# Nanobody variants against the putative glyoxalase PhnB

The target is the putative glyoxalase superfamily protein PhnB from Pseudonocardiaceae.

Target sequence: MIWPCLMYRDAEAARVFLTEVFGFTEKVTVRDGDRIAHAEVAWPEGGGIMYGTVGNHPDYPQQVPGTQWVCVYTKDPDAVHERAVAAKATVMTEPYDAEYGARNVAIADSEGNVWTFGTYQGA

Starting nanobody, numbered sequentially rather than by an antibody scheme: EVQLVESGGGLVQAGGSLRLSCAASGFTDPILIMTWYRQAPGKEREWVAAINLLDLTYYADSVKGRFTISRDNSKNTVYLQMNSLKPEDTAVYYCNVYVLLDAVSSANYWGQGTQVTVSS

Predicted structure:
């Protein structure tokens, strides 16, 4: 099992976006004052991510926020697209059918990471 | 035809300012990130600043507080305002555009570069 780790400048806005727009289920949220230090969200159809607030910690590598590209399996990419449109999120690629038999949509999150929701589960 | 054209380079005294432009034309796919790189003679190309599709900006430590990246979406042009220039900023500055070709593939495009020379 793989758990991608994403860093956000505004992790609270990301939390709202991931849960309310994309449809992730919140599992863990650990705060340090007003900042989300660590959080975990699960995708209803399997898998999930870890995320937190980006910071200047000299002992740790610094991930550049808003530069990630994540692919998510879903049987219904159109449902995610409908929520994204309703939330006025940025749709990078409108839903389409690929020649290899998958239906895909690409949507930017609150900080410009690209999320591809598609019916292809991998080989 | 896809083109990236950098402009605004030149000779400037230390402490001076320059504004670089990168005009992107012919792109039919969404641009995810526009980035400035630079390469000094005898050195590897290094990352300088970037702006993503939602206008989040990123800077290398060596230029933070001195350089500002911005974008004019009406002209599909990115700018690099360079203030408080130092001789070590002397380099060819390259524009890079990272493009989403479809929901699962991407490409990078590079300009030809513009020379910036900072004299002491």
């Amino acid at each position: 099992m793989i758990w991608p780790c994403l860093m956000y400048r505004d992790a609270e806005a990301a939390r709202v976006f991931l849960t309310e727009v994309f449809g992730f289920t919140e599992k863990v949220t650990v705060r340090d004052g007003d900042r989300i230090a660590h959080a975990e969200v699960a995708w209803p159809e399997g898998g999930g991510i870890m995320y937190g607030t980006v910071g200047n910690h000299p002992d740790y590598p610094q991930q550049v926020p808003g530069t990630q590209w994540v692919c998510v399996y879903t049987k219904d990419p159109d449902a995610v697209h409908e929520r994204a449109v309703a939330a006025k999120a940025t749709v990078m690629t409108e839903p389409y059918d690929a020649e290899y038999g998958a239906r895909n949509v690409a949507i930017a999150d609150s900080e410009g990471n690209v999320w591809t929701f598609g019916t292809y589960q991998g080989a | 035809e896809v083109q990236l054209v950098e402009s605004g380079g030149g000779l400037v005294q230390a402490g001076g300012s320059l504004r670089l432009s990168c005009a992107a034309s012919g792109f039919t796919d969404p641009i995810l990130i526009m980035t400035w790189y630079r390469q000094a003679p005898g050195k590897e190309r290094e990352w300088v600043a970037a702006i993503n599709l939602l206008d989040l900006t990123y800077y290398a430590d060596s230029v933070k507080g001195r350089f500002t990246i911005s974008r004019d979406n009406s002209k599909n042009t990115v700018y690099l305002q360079m203030n408080s220039l130092k001789p070590e900023d002397t380099a060819v500055y390259y524009c890079n555009v990272y493009v989403l070709l479809d929901a699962v593939s991407s490409a990078n495009y590079w300009g030809q570069g513009t020379q910036v020379t900072v004299s002491s």

Every structure and every effect on binding described here comes from computational prediction, not from measurement.

1. Ile33Met/Leu54Ile/Leu100Phe is computed to be unfavorable relative to the starting design. In the starting nanobody, Ile33 of CDR1 rests on the target's Thr67, Leu54 of CDR2 on its Glu111 and Gly112, and Leu100 of CDR3 on its Trp69 and Met92. The swaps keep these side chains hydrophobic but change their shapes. The variant cannot be placed reliably on the target, and no single swap can be blamed.

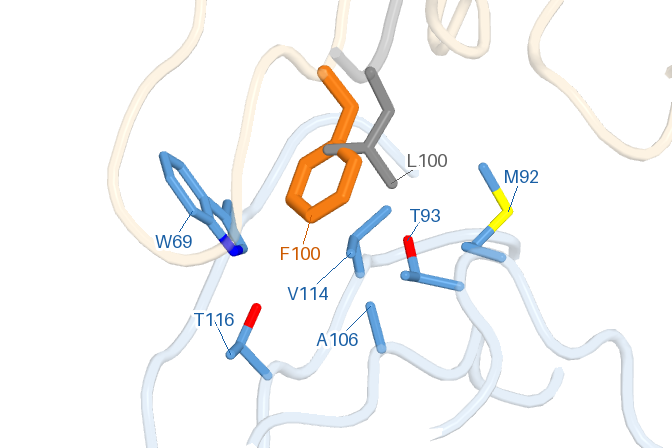
Leu100Phe near the target's Trp69, Met92 and Val114, with the old side chain gray, the new one orange and target residues blue. In every panel, a dashed line is a polar contact in that particular model; only those that persist from model to model count as bonds in the text.

2. Leu54Tyr is expected to leave affinity about unchanged, so the starting design stays. A large aromatic replaces the leucine lying against the target's Glu111 and Gly112. The position may tolerate bulk, but the pose is too uncertain to say what the ring touches.

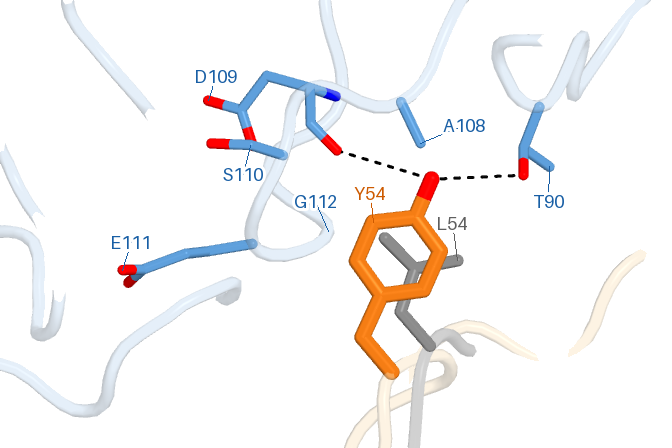
Leu54Tyr beside the target's Ser110, Glu111 and Gly112.

3. Ala103Ser/Ser105Ile, both in CDR3, is expected to reduce affinity. Ala103 nestles among the target's Thr93, Tyr96 and Asn104, and its backbone hydrogen-bonds to Tyr96 and Thr116, whereas Ser105 only grazes the target's Trp69. A hydroxyl may be awkward in the alanine's close quarters, but without a dependable pose the isoleucine remains a suspect too.

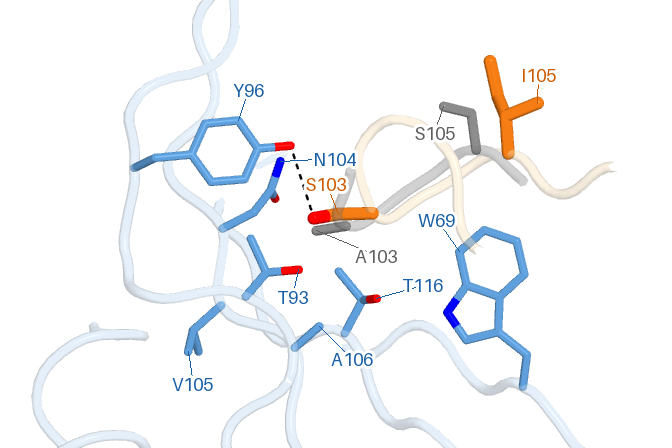
Ala103Ser/Ser105Ile with the target's Trp69, Tyr96, Asn104 and Thr116.

4. Asp102Val is computed to be unfavorable. This CDR3 aspartate makes only glancing contact with the target's Trp69, Thr93 and Tyr96, and the variant has no trustworthy pose, so the contacts do not explain the loss. Perhaps the aspartate helps shape the loop that presents the nanobody's Ala103.

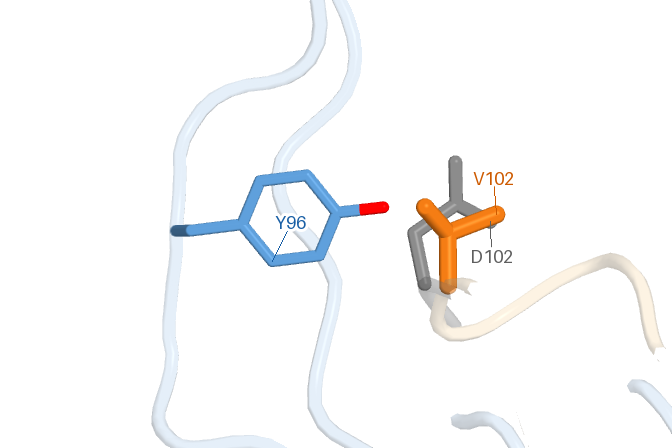
Asp102Val next to the target's Tyr96.

5. Tyr58Asn is expected to enhance affinity and becomes the best design so far. The CDR2 tyrosine lies across the target's Val64, Pro65 and Thr67 and hydrogen-bonds to the Pro65 backbone. Asparagine keeps that bond and the Val64 contact, gives up the other packing, and adds a hydrogen bond to the target's Arg9. The nanobody's Leu56 also settles against Pro65. A compact amide, able both to donate and to accept hydrogen bonds, seems to suit these target loops better than a broad ring.

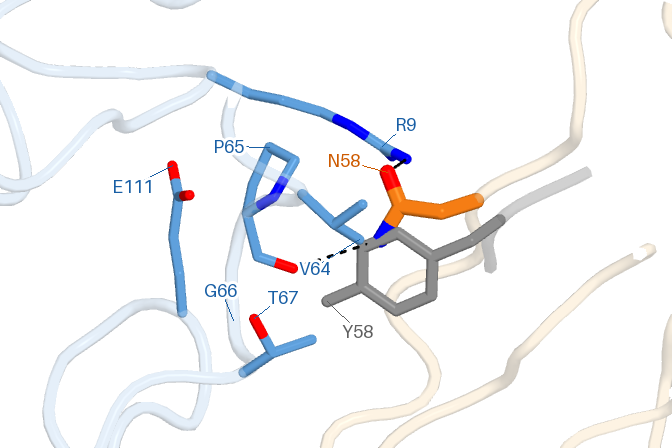
Tyr58Asn among the target's Arg9, Val64, Pro65 and Thr67.

6. Asn52Asp is computed to be strongly unfavorable against the new best design. Asn52, in CDR2, hydrogen-bonds to the backbone of the target's Gly66 and Glu111, bridging separate loops. Aspartate is almost the same shape, yet the complex is no longer predicted with confidence. The likely cause is that it lacks the amide's hydrogen-bond donor and brings a negative charge near backbone carbonyls and a glutamate.

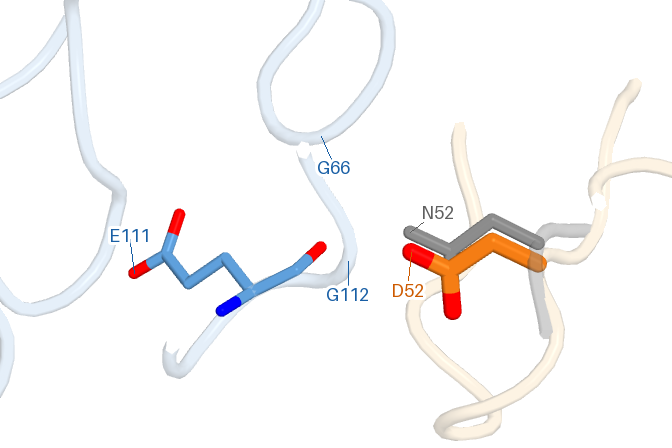
Asn52Asp with the target's Gly66, Glu111 and Gly112.

7. Ser105Thr is computed to be neutral and is not kept. Threonine just brushes the target's Trp69, as serine does, so the extra methyl group apparently finds nothing useful to do.

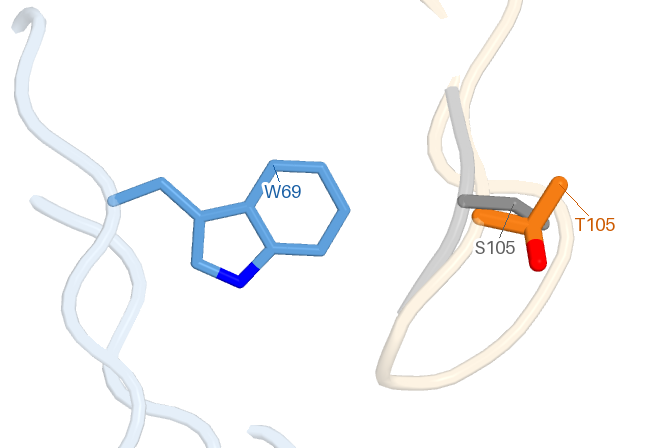
Ser105Thr near the target's Trp69.

8. Asn52Ile is expected to reduce affinity sharply. An isoleucine side chain cannot reproduce the hydrogen bonds to the target's Gly66 and Glu111, and no reliable binding mode emerges. A branched hydrocarbon would probably leave those backbone groups without a partner.

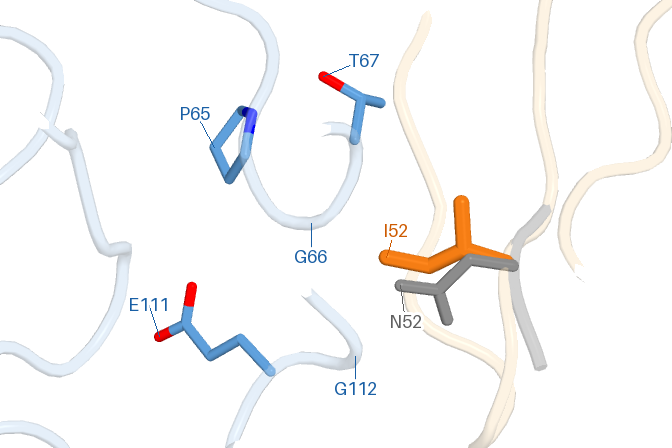
Asn52Ile laid onto the earlier design's pose, with the target's Gly66, Thr67 and Glu111.

9. For Asn58Phe/Ala103Leu, the computed effect is very unfavorable. Phenylalanine has no side-chain group to hydrogen-bond with the target's Arg9 or Pro65, and leucine brings much more bulk to the alanine's spot beside the target's Tyr96 and Asn104. Either could be costly, and the uncertain pose does not separate them.

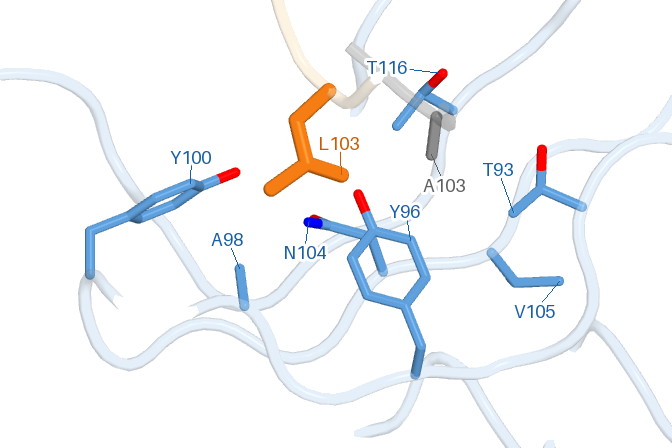
Ala103Leu laid onto the earlier design's pose, among the target's Thr93, Tyr96, Asn104 and Thr116.

10. Asp29Tyr/Leu54Gly is also expected to reduce affinity greatly, and its placement on the target is unresolved. Asp29, in CDR1, has no lasting target contact, while glycine removes the side chain that meets the target's Glu111 and Gly112. Glycine may also loosen CDR2, although the tyrosine could be responsible instead.

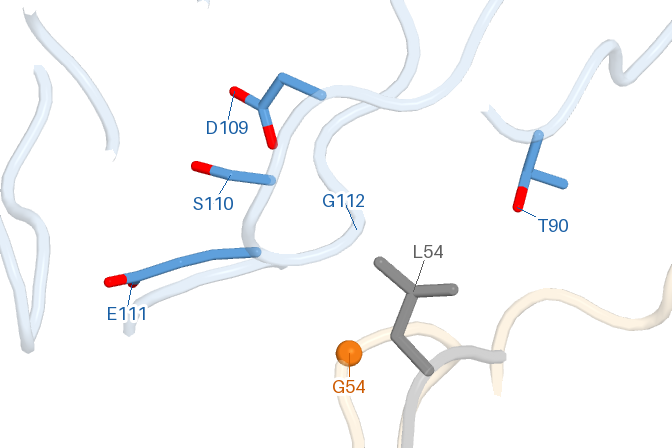
Leu54Gly beside the target's Ser110, Glu111 and Gly112.

11. Leu100Met is computed to be favorable and is carried forward. Methionine retains the leucine's contacts with the target's Trp69 and Met92 and reaches on to its Thr93 and Ala106. Elsewhere in the nanobody, Leu32 gains contact with Trp69, while Ala103 loses Thr93. A longer, unbranched side chain can plausibly mold itself more closely to this largely hydrophobic patch.

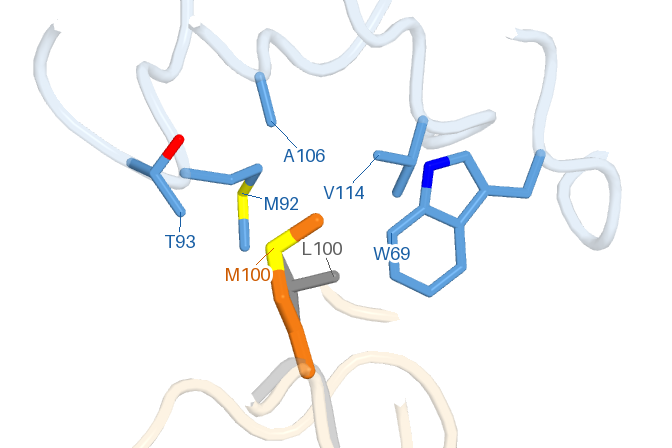
Leu100Met with the target's Trp69, Met92, Thr93 and Ala106.

12. Ile33Thr/Asn58Arg/Asp102Leu is expected to reduce affinity by a wide margin relative to the methionine design. Arginine replaces the amide that bonds to the target's Arg9 and could set like charges side by side. The other swaps shrink the side chain touching the target's Thr67 and again put a hydrophobe in place of Asp102. With no credible pose, their shares of the loss are unknown.

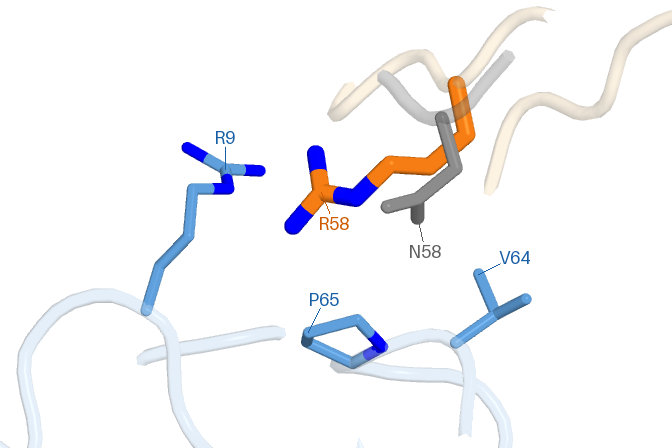
Asn58Arg near the target's Arg9, Val64 and Pro65.

13. Asn52Leu is computed to be highly unfavorable, again without a settled pose. Leucine roughly matches asparagine's outline but cannot hydrogen-bond to the target's Gly66 and Glu111. Together with the aspartate and isoleucine variants, this suggests that the site needs the amide itself.

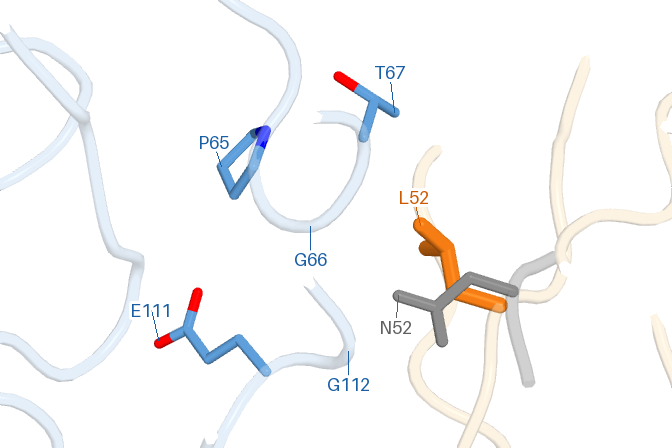
Asn52Leu with the target's Gly66, Thr67 and Glu111.

14. Leu56Phe is expected to reduce affinity. In the best design so far, this CDR2 leucine sits against the target's Arg9, Pro65 and Glu111. Phenylalanine still meets Arg9 and Glu111 but loses Pro65, so the flat, rigid ring seems a poorer fit between these loops.

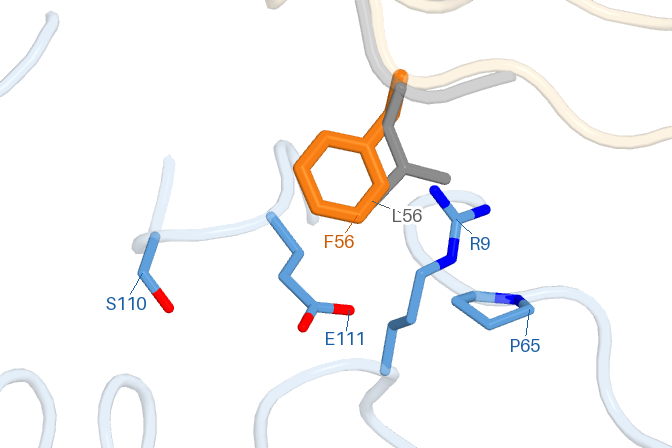
Leu56Phe among the target's Arg9, Pro65 and Glu111.

15. Leu32Ile/Tyr98Arg is computed to be favorable and becomes the best design so far. In CDR1, isoleucine keeps the leucine's contact with the target's Trp69 but gives up its Val114, which the nanobody's Met100 now touches. The nanobody's Ile33 also eases away from the target's Thr67. In CDR3, arginine only skims Trp69, as the tyrosine did. The hydrophobic patch may repack to advantage, but the contacts offer no clear explanation, and neither swap is tested alone.

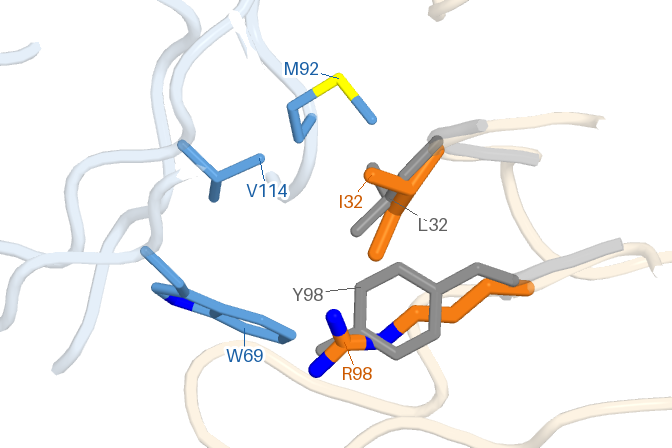
Leu32Ile/Tyr98Arg with the target's Trp69, Met92 and Val114.

16. Ile33Thr makes no appreciable difference to predicted affinity and is not kept. By now the isoleucine is only in marginal contact with the target's Thr67, and threonine makes no persistent contact at all. In this background there seems to be little to lose.

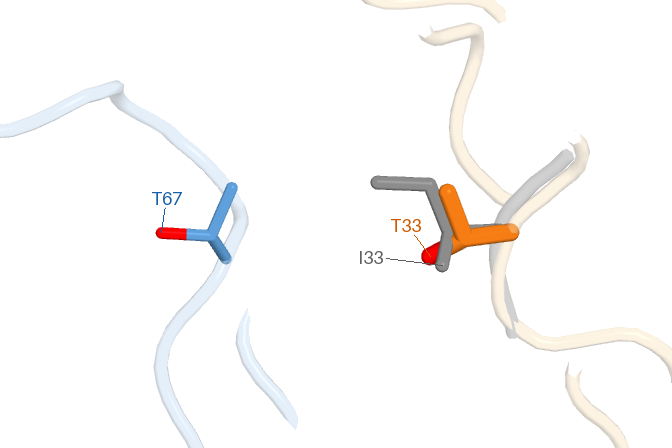
Ile33Thr near the target's Thr67.

17. Pro30Lys/Leu53Asn/Leu54Ala is expected to enhance affinity and is kept. In CDR1, Pro30 only grazes the target's Met92, whereas lysine lies against it and hydrogen-bonds to the backbone of the target's Val91. In CDR2, Asn53 lets go of the target's Thr90, keeps the leucine's contacts with Met92 and Gly112, and adds a hydrogen bond to the Gly112 backbone. Ala54 retains only the Glu111 contact.
The nanobody's Ile32, Arg98 and Ala103 now rest on the target's Val114, Trp69 and Thr93, respectively, while its Met100 loses Thr93 and Ala106. The new hydrogen bonds are a plausible source of the gain, but the credit belongs to the swaps as a set.

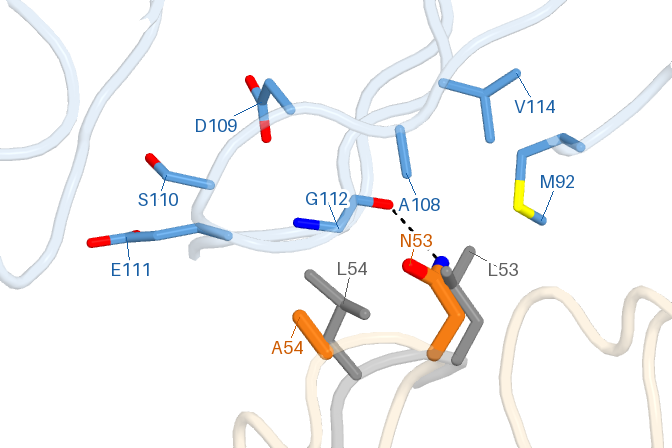
Leu53Asn/Leu54Ala with the target's Met92, Glu111 and Gly112.

The best design overall carries Pro30Lys/Leu32Ile/Leu53Asn/Leu54Ala/Tyr58Asn/Tyr98Arg/Leu100Met. It has a confidently predicted interface and is computed to be far more favorable than the start.

Final sequence: EVQLVESGGGLVQAGGSLRLSCAASGFTDKIIIMTWYRQAPGKEREWVAAINNADLTNYADSVKGRFTISRDNSKNTVYLQMNSLKPEDTAVYYCNVRVMLDAVSSANYWGQGTQVTVSS

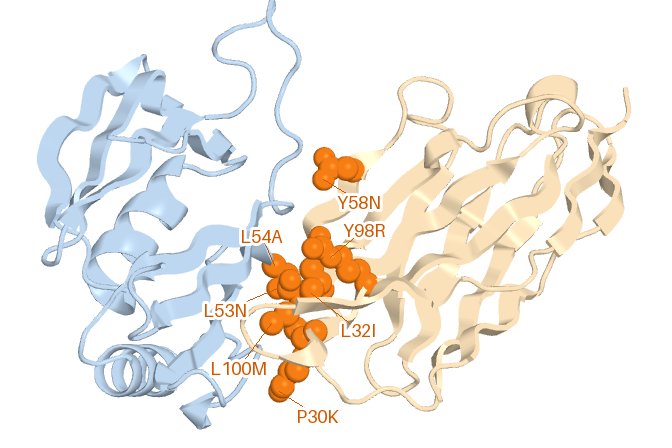
The final complex, with the target pale blue, the nanobody pale orange and the side chains that differ from the start as orange spheres.

On this target, the predictions favor a binder that pairs hydrogen bonds to exposed backbone with aliphatic packing around the target's Trp69, Met92 and Val114. In CDR2, they most clearly favor Asn52, bridging the target's Gly66 and Glu111, and Asn58, engaging its Arg9 and Pro65. Leu56 fits between these loops, and the Thr57 backbone also bonds to Arg9. The hydrophobic patch prefers flexible Met100 to leucine, with Ile32 alongside, while small Ala103 sits where its backbone can bond to the target's Tyr96 and Thr116. Lys30, Asn53 and Ala54 are supported only as a group, as are Ile32 and Arg98.

The predictions argue against an acidic or aliphatic side chain at nanobody position 52, phenylalanine at 56 and valine in place of Asp102. Bulky residues at 58 also look unwise, as does enlarging Ala103, although apart from tyrosine at 58 that evidence comes from combined swaps. Threonine at 33 or 105 and tyrosine at 54 bring no computed benefit.